Designing a nanobody against a bacterial acyl-CoA thioesterase

A leucine near the C-terminus is the landmark of this site, offering both a greasy side chain and a backbone open to hydrogen bonding. The target is a bacterial acyl-CoA thioesterase, and the starting nanobody also meets its N-terminal strand and a helix carrying a glutamate. All structures and binding outcomes here are computational estimates, and none has been measured.

Target sequence: MQNRKLVIQMELPIQAYDIDAMGIVSNLVYVRWFEDLRMEFLNATYSLTEMMKSNITPILMRTEVDYRKPLTIFDKPIGRCWLVESGNSSWEMAFEIKSGDKLYCKGIQKGCFFDLEKKKVTRIPQQLISAIDRLIEP

Starting nanobody: EVQLVESGGGLVQPGGSLRLSCAASGGTISDDRVGWFRQAPGKEREFVAAIFTSKGVTAYADSVKGRFTISADNSKNTAYLQMNSLKPEDTAVYYCAKMNNKRYTDWGQGTLVTVSS

Backbone model:
């Protein structure tokens, strides 16, 4: 399996309801942002809805979060994610959340691909690999 | 067919910055993917960055993440590549391209960026 050097980046708006009792972004919000970033990676390559029409879905198995600096309602963070390594049937994505030059959070999510008809772990979809190639090949 | 013209290339010292522009005519870049590629002497053309104009979502090669920023101004029909913290390894001819039917089919002529002390 080839590792793809594609980094998806987006702004992560902060809403009042994202703020916890201490006046900072709730820890759970970061995990939601990781999912948002992962969905945009798929939307740019092989969307979740297209994948599911082929009876395949990614399954999230592990999330690791390193909370470095707190964010407040006044911050305008940028999220980034990229595929770090994938095996025959597994995937791993890395995440960074930054504002300016400062790193506020980083993380890793790991999972596999699941065949909904056969009800078992399956190989990484070729459509995903091909779509990443088309985006980065001239 | 969209015509793309790159500008903003030049000579810059390591650690410096440049902003490249990609002006489009004969069609729009809104609702499309626009990308930047580069080709160093003796090397194959490689992906640098892309923007998905409908949501402003951007994508970057790992080698430039955190240093380069792609953007677009749809009112000016122009895409930009802000290049910061430039390294000698960034020396290349930079091309912008527009994707049609999931393939990059419209290309500019290129603009040369040289990073040297």
């Amino acid at each position: 399996m080839q590792n793809r050097k594609l980094v998806i980046q987006m702004e992560l708006p902060i809403q009042a309801y994202d703020i916890d009792a201490m006046g900072i972004v709730s820890n759970l919000v970061y995990v939601r942002w990781f999912e948002d970033l992962r969905m945009e990676f798929l939307n740019a390559t092989y969307s979740l809805t297209e994948m599911m029409k082929s009876n395949i879905t990614p399954i999230l198995m592990r999330t690791e979060v390193d909370y470095r600096k707190p964010l407040t309602i006044f911050d305008k963070p940028i999220g980034r994610c990229w595929l770090v390594e994938s095996g025959n049937s597994s995937w791993e994505m890395a995440f960074e959340i930054k504002s300016g030059d400062k790193l506020y959070c980083k993380g890793i999510q790991k999972g596999c691909f699941f065949d909904l008809e056969k009800k078992k772990v399956t190989r990484i979809p070729q459509q995903l690999i091909s779509a990443i190639d088309r985006l980065i090949e001239p | 067919e969209v015509q793309l013209v790159e500008s903003g290339g030049g000579l810059v010292q390591p650690g410096g910055s440049l902003r490249l522009s990609c002006a489009a005519s004969g069609g729009t870049i809104s609702d499309d993917r626009v990308g930047w590629f580069r080709q160093a002497p003796g090397k194959e053309r490689e992906f640098v960055a892309a923007i998905f104009t409908s949501k402003g979502v951007t994508a970057y090669a790992d080698s430039v993440k955190g240093r380069f920023t792609i953007s677009a101004d749809n009112s000016k029909n122009t895409a930009y590549l802000q290049m910061n913290s430039l390294k000698p390894e960034d020396t290349a001819v930079y091309y912008c391209a527009k994707m049609n039917n999931k393939r990059y089919t419209d290309w500019g002529q290129g603009t040369l960026v040289t990073v040297s002390s």

Each candidate is made from, and compared with, the best design so far, which I call the working design. Numbering runs sequentially along each chain and follows no antibody scheme.

1. K55→G, A59→T and Y104→M come together. In CDR2, K55 forms a salt bridge with target E40 and A59 rests on target L6, while Y104 in CDR3 lies against target L135 and hydrogen-bonds to its backbone. Computationally, this candidate binds very unfavorably compared with the starting design, which stays. It cannot be placed reliably on the target, so there are no new contacts to read, and no single mutation can be blamed.

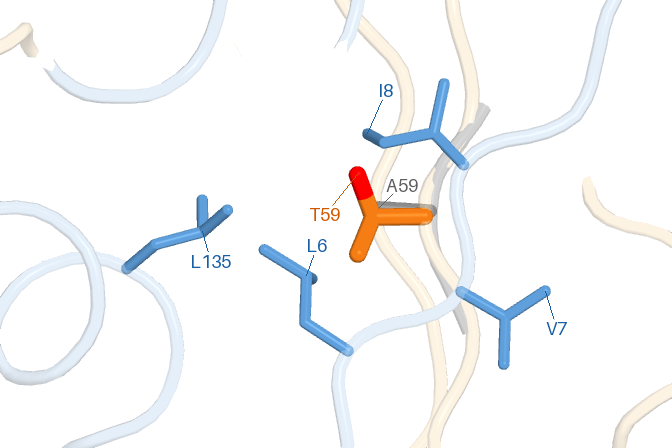
A59→T laid onto the earlier pose near target L6, V7, I8 and L135, with the old side chain gray, the new one orange and target residues blue. The close-ups each come from a single predicted structure, whose polar contacts are dashed; only those that persist from model to model count as bonds in the text.

2. This candidate combines V57→L, T58→S and Y104→L. In CDR2, V57 touches target E40, and T58 pairs backbone to backbone with target Q9, with a further hydrogen bond to that backbone. Y104 holds target L135. By the model's reckoning, the variant is a weaker binder than the working design and is dropped. Its pose is too uncertain to explain why.

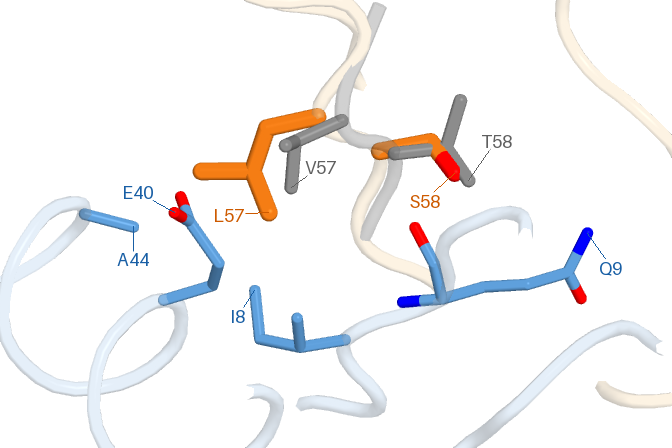
V57→L and T58→S laid onto the earlier pose, with target I8, Q9, E40 and A44.

3. V57→L alone lengthens the side chain resting on target E40. It would seem that this leaves predicted affinity about where it was, so valine stays. Leucine keeps the E40 contact and also reaches target I8, apparently for little return.

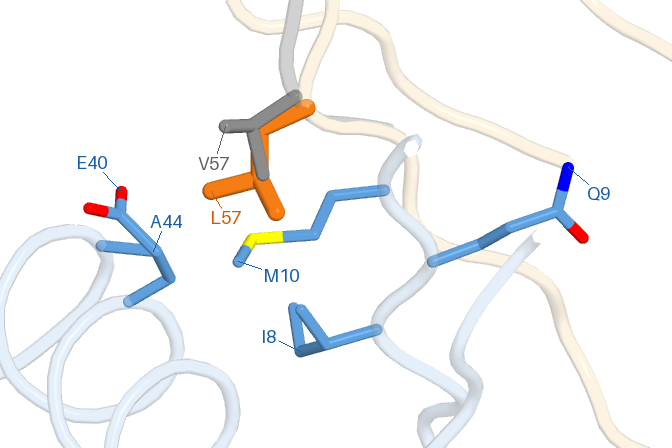
V57→L with target I8, Q9, M10, E40 and A44.

4. T58→V swaps a hydroxyl for a methyl on the residue bonded to the backbone of target Q9. Versus the working design, it is predicted to bind about equally well and is not kept. The backbone pairing survives, and packing against Q9 replaces the extra hydrogen bond. Binder R33 also settles against target A44, while binder K65 leaves target V7. The hydroxyl looks dispensable.

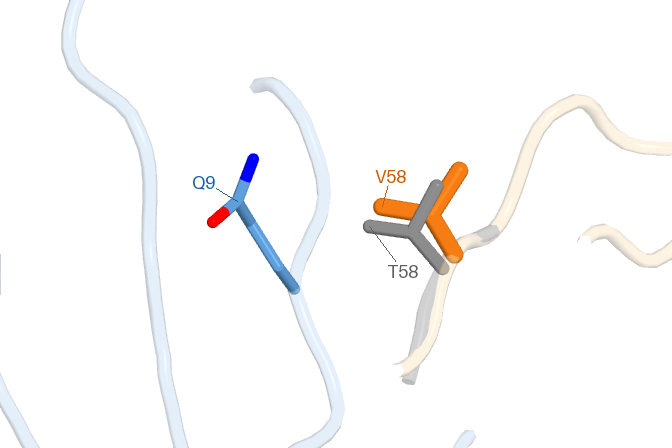
T58→V beside target Q9.

5. T58→A trims the same threonine, paired with target Q9, down to a methyl side chain. Computationally, this binds far more favorably and becomes the working design. Alanine keeps only the backbone pairing, and neighboring V57 now reaches target M10. Since threonine and valine perform alike, my inference is that removing their β-branching lets this stretch of CDR2 fit the target strand better.

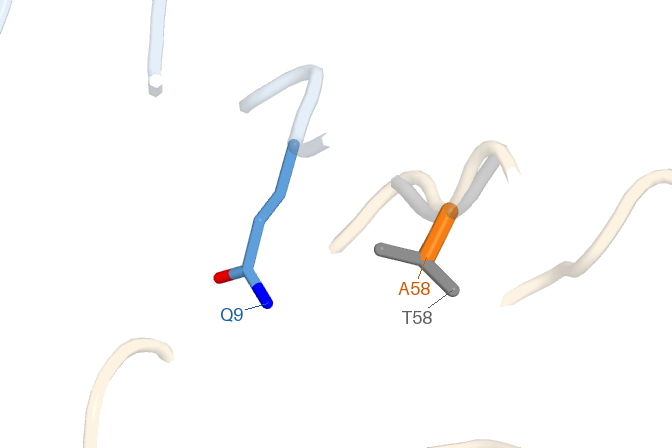
T58→A beside target Q9.

6. Y104→L puts an aliphatic side chain in place of the tyrosine that touches target L135 and bonds to its backbone. By the model's reckoning, this is a much weaker binder than the working design, so tyrosine stays. Leucine touches target P138 instead of L135, and framework F37 of the binder loses target E137. A likely cause is that leucine's side chain has neither a ring nor a hydrogen-bond donor.

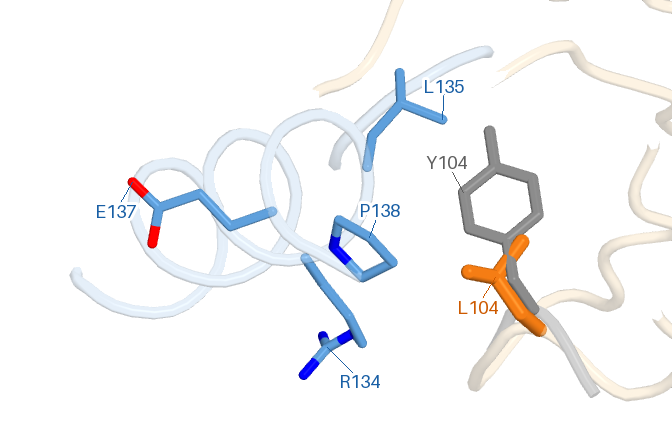
Y104→L with target R134, L135, E137 and P138.

7. V57→I adds a carbon to the valine now lying against target M10 and E40. It would seem that this leaves predicted affinity lower, and it is set aside. Isoleucine only grazes target I8, Q9, M10 and E40, although binder K102 gains contact with target R134. The larger side chain may seat less snugly in this version of the loop.

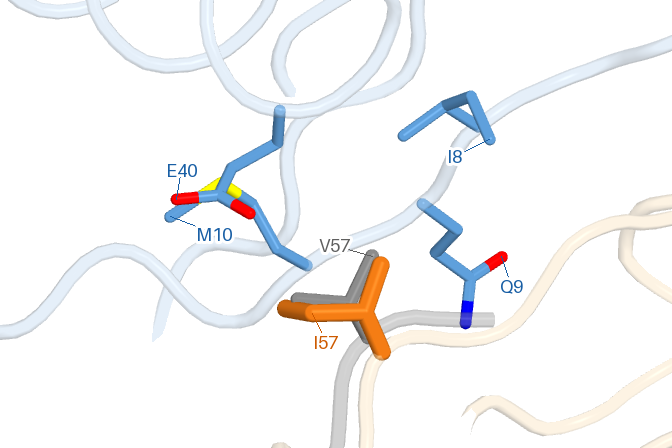
V57→I with target I8, Q9, M10 and E40.

8. Y104→W enlarges the aromatic residue that leans on target L135 and bonds to its backbone. Versus the working design, it is predicted to bind better, and it is carried forward alongside A58. Tryptophan keeps the hydrogen bond, though not the packing on L135. Its indole NH may suit the free backbone carbonyls near the end of this helix, but the contacts alone don't explain its advantage over tyrosine.

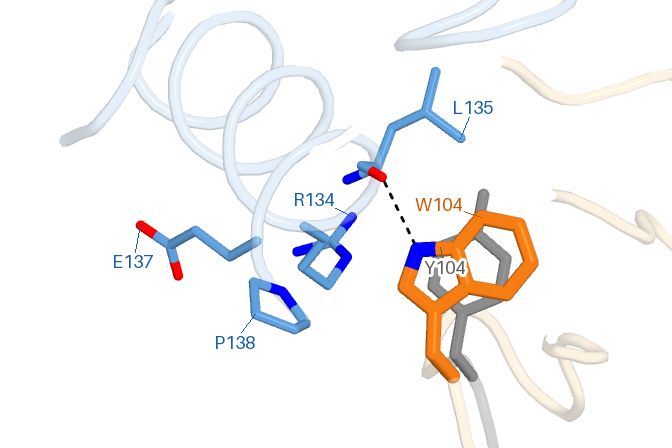
Y104→W with target R134, L135, E137 and P138.

9. K55→R changes the positive partner in the salt bridge to target E40. Computationally, the candidate binds comparably to the working design, so lysine stays. Arginine makes the same bridge, which suggests that either cation serves.

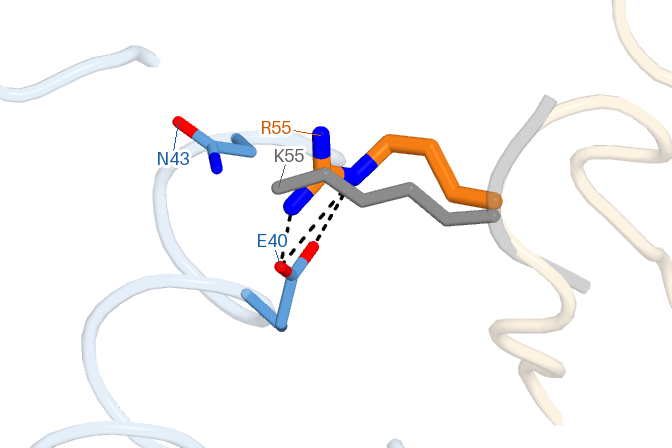
K55→R with target E40 and N43.

10. R33→W replaces the CDR1 arginine that hydrogen-bonds to the backbone of target A44. By the model's reckoning, the variant is a weaker binder than the working design and is discarded. Tryptophan lies against target A44 and L135 but loses the hydrogen bond. Binder F52, V57 and A59 also come away from target A44, M10 and L6, respectively, so the bulky ring probably disturbs the seating of CDR2.

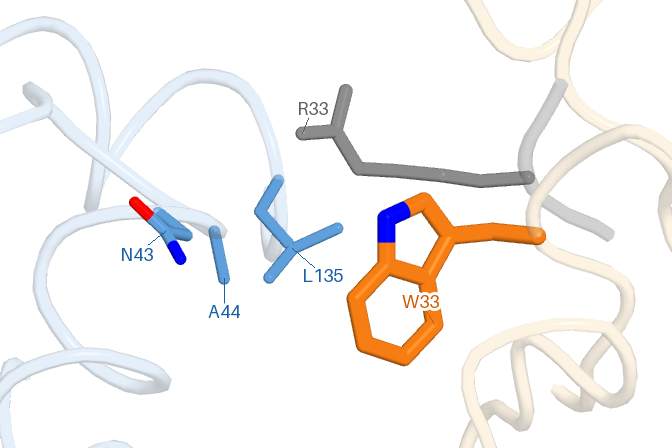
R33→W with target N43, A44 and L135.

11. A59→F puts a phenyl ring on the alanine that touches target L6. It would seem that this leaves predicted affinity far lower, so alanine stays. Phenylalanine gives up L6 for target I8, A44 and L135, while binder V57 gains target I8 and binder F52 loses target A44. The ring may be acting as a wedge, making contacts of its own at the expense of the overall fit.

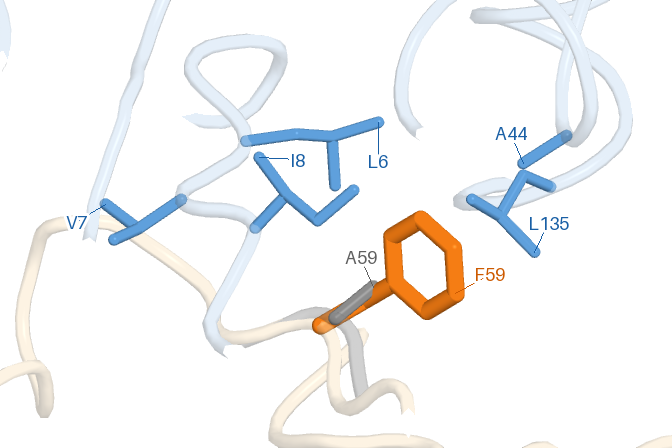
A59→F with target L6, V7, I8, A44 and L135.

12. T28→S removes a methyl from a CDR1 residue with no lasting target contact. Versus the working design, it is predicted to bind about equally well and is not adopted. Serine stays clear of the target too, which is probably why little changes beyond binder R33 resting against target A44.

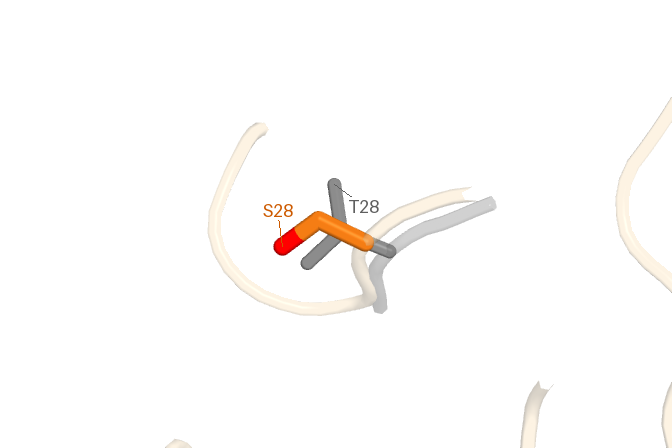
T28→S, with no target residue near enough to draw.

13. F52→S, K55→R and A58→G all fall in CDR2. Going in, F52 touches target A44, K55 bridges to target E40, and A58 pairs with the backbone of target Q9. Computationally, the candidate binds favorably compared with the working design, and all three mutations are kept. S52 has no consistent contact, R55 keeps the bridge and adds target N43, and G58 preserves the pairing. Binder K65 also reaches target R80. Less bulk may let the loop settle differently, but the credit belongs to the set, especially as K55→R alone was neutral.

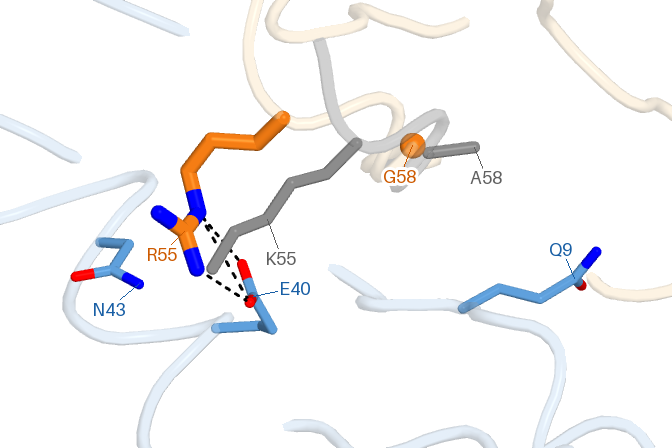
A58→G and K55→R with target Q9, E40 and N43.

14. V57→I returns in the altered loop, where valine still touches target M10 and E40. By the model's reckoning, this variant is about as good a binder as the working design, which keeps valine. Isoleucine holds E40 but loses M10, while binder K65 gains a salt bridge to target E96, and these changes may offset each other. Compared with candidate 7, this suggests that a mutation's cost depends on the surrounding sequence.

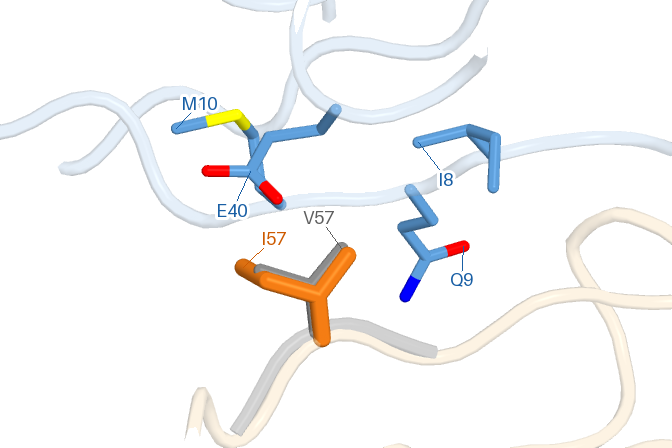
V57→I with target I8, Q9, M10 and E40.

15. V57→P, G58→A and W104→Y are combined. V57 sits against target M10 and E40, G58 pairs with target Q9, and W104 now hydrogen-bonds to the backbones of target R134 and L135. It would seem that the set leaves predicted affinity far lower, and it is dropped. Proline loses M10, alanine keeps the pairing, and tyrosine bonds to and touches L135 but misses R134. Proline's constrained backbone is a plausible culprit, as is undoing the gain from tryptophan, but their effects can't be separated.

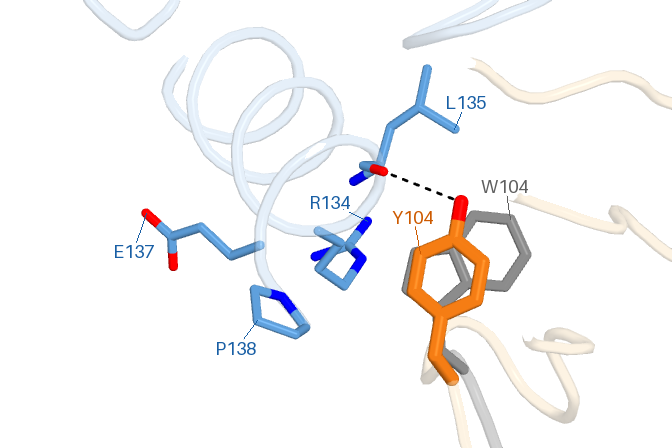
W104→Y with target R134, L135, E137 and P138.

16. R33→I, A59→I and W104→M span all three CDRs. R33 bonds to the backbones of target N43 and A44 and rests on A44, A59 touches target L6, and W104 bonds to target R134 and L135. Versus the working design, the candidate is predicted to bind far worse and is discarded. I33 makes no stable contact and M104 only brushes L135, while I59 spreads across target L6, I8, A44 and L135. Binder V57 gains target I8, but binder F37 and M99 lose their hold on the target's C-terminal end. Trading hydrogen bonds for hydrophobic bulk probably hurts, though no mutation is isolated.

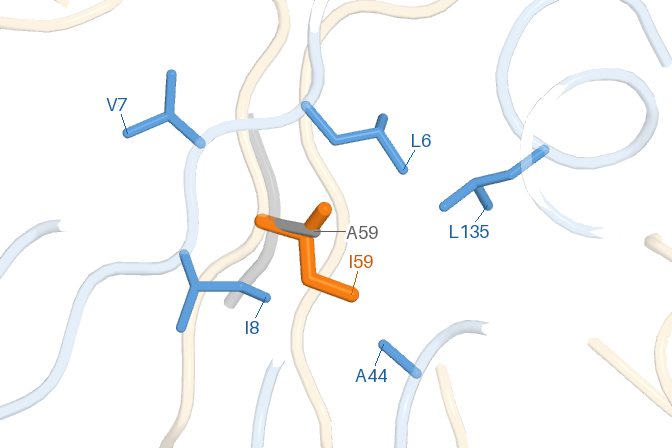
A59→I with target L6, V7, I8, A44 and L135.

17. G58→S adds a small polar side chain to the residue paired with target Q9. Computationally, it binds comparably to the working design, so glycine stays. Serine adds a hydrogen bond to the Q9 backbone, binder A59 loses target L6, and binder K102 trades contact with target R134 for a salt bridge to target E50. As in candidate 4, a hydroxyl here seems to make little net difference.

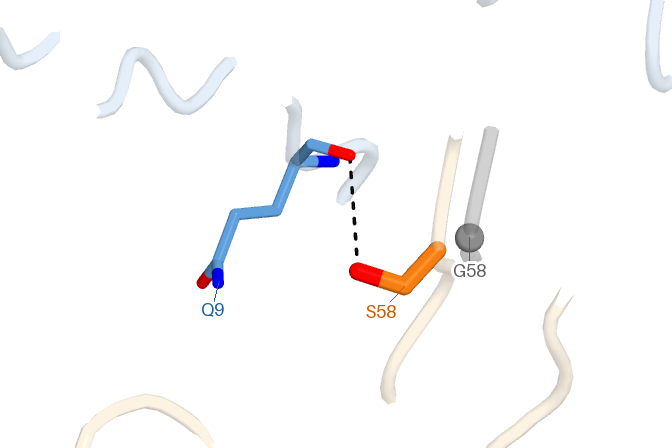
G58→S beside target Q9.

The best design overall is candidate 13, which differs from the start by F52→S, K55→R, T58→G and Y104→W. It is predicted to bind far better than the starting nanobody, and its interface is modelled with confidence.

Final sequence: EVQLVESGGGLVQPGGSLRLSCAASGGTISDDRVGWFRQAPGKEREFVAAISTSRGVGAYADSVKGRFTISADNSKNTAYLQMNSLKPEDTAVYYCAKMNNKRWTDWGQGTLVTVSS

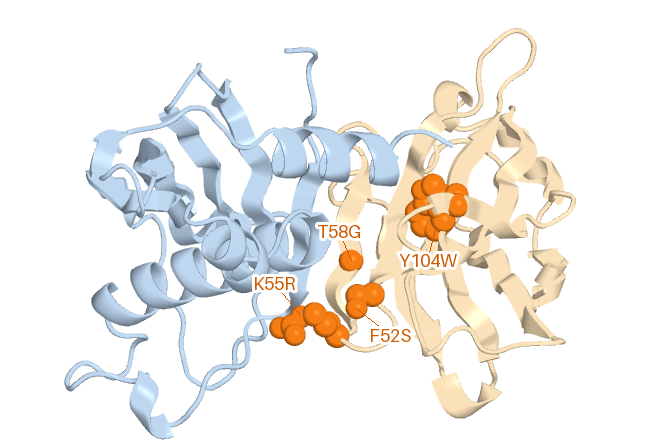
The whole final complex, with the target pale blue, the binder pale orange and the side chains that differ from the start as orange spheres.

So what does this target want? Along its N-terminal strand, the predictions favor backbone pairing, from binder position 58 to target Q9 and from binder Y60 to target V7. Position 58 does best small and unbranched, as alanine, glycine or serine. On either side, the favored residues are valine at 57, against target M10 and E40, and alanine at 59, against target L6.

On the helices, the predictions favor lysine or arginine at binder position 55 for target E40, and arginine at 33 for the backbone of target N43 and A44. Position 104 calls for an aromatic hydrogen-bond donor, preferably tryptophan, for the backbone of target R134 and L135. Binder F37, R45, F47, M99 and W107 cover the target's C-terminal end, while binder D62 meets target K5 and binder K65 meets target V7, R80 and W82. These residues were never varied, so their preferences are untested.

The predictions argue against large rings at binder positions 33 and 59 and aliphatic residues at 104, and, less certainly, against proline at 57. Enlarging V57 to leucine or isoleucine brings no predicted gain. Across this site, a close backbone fit and well-placed donors appear to count for more than added hydrophobic bulk.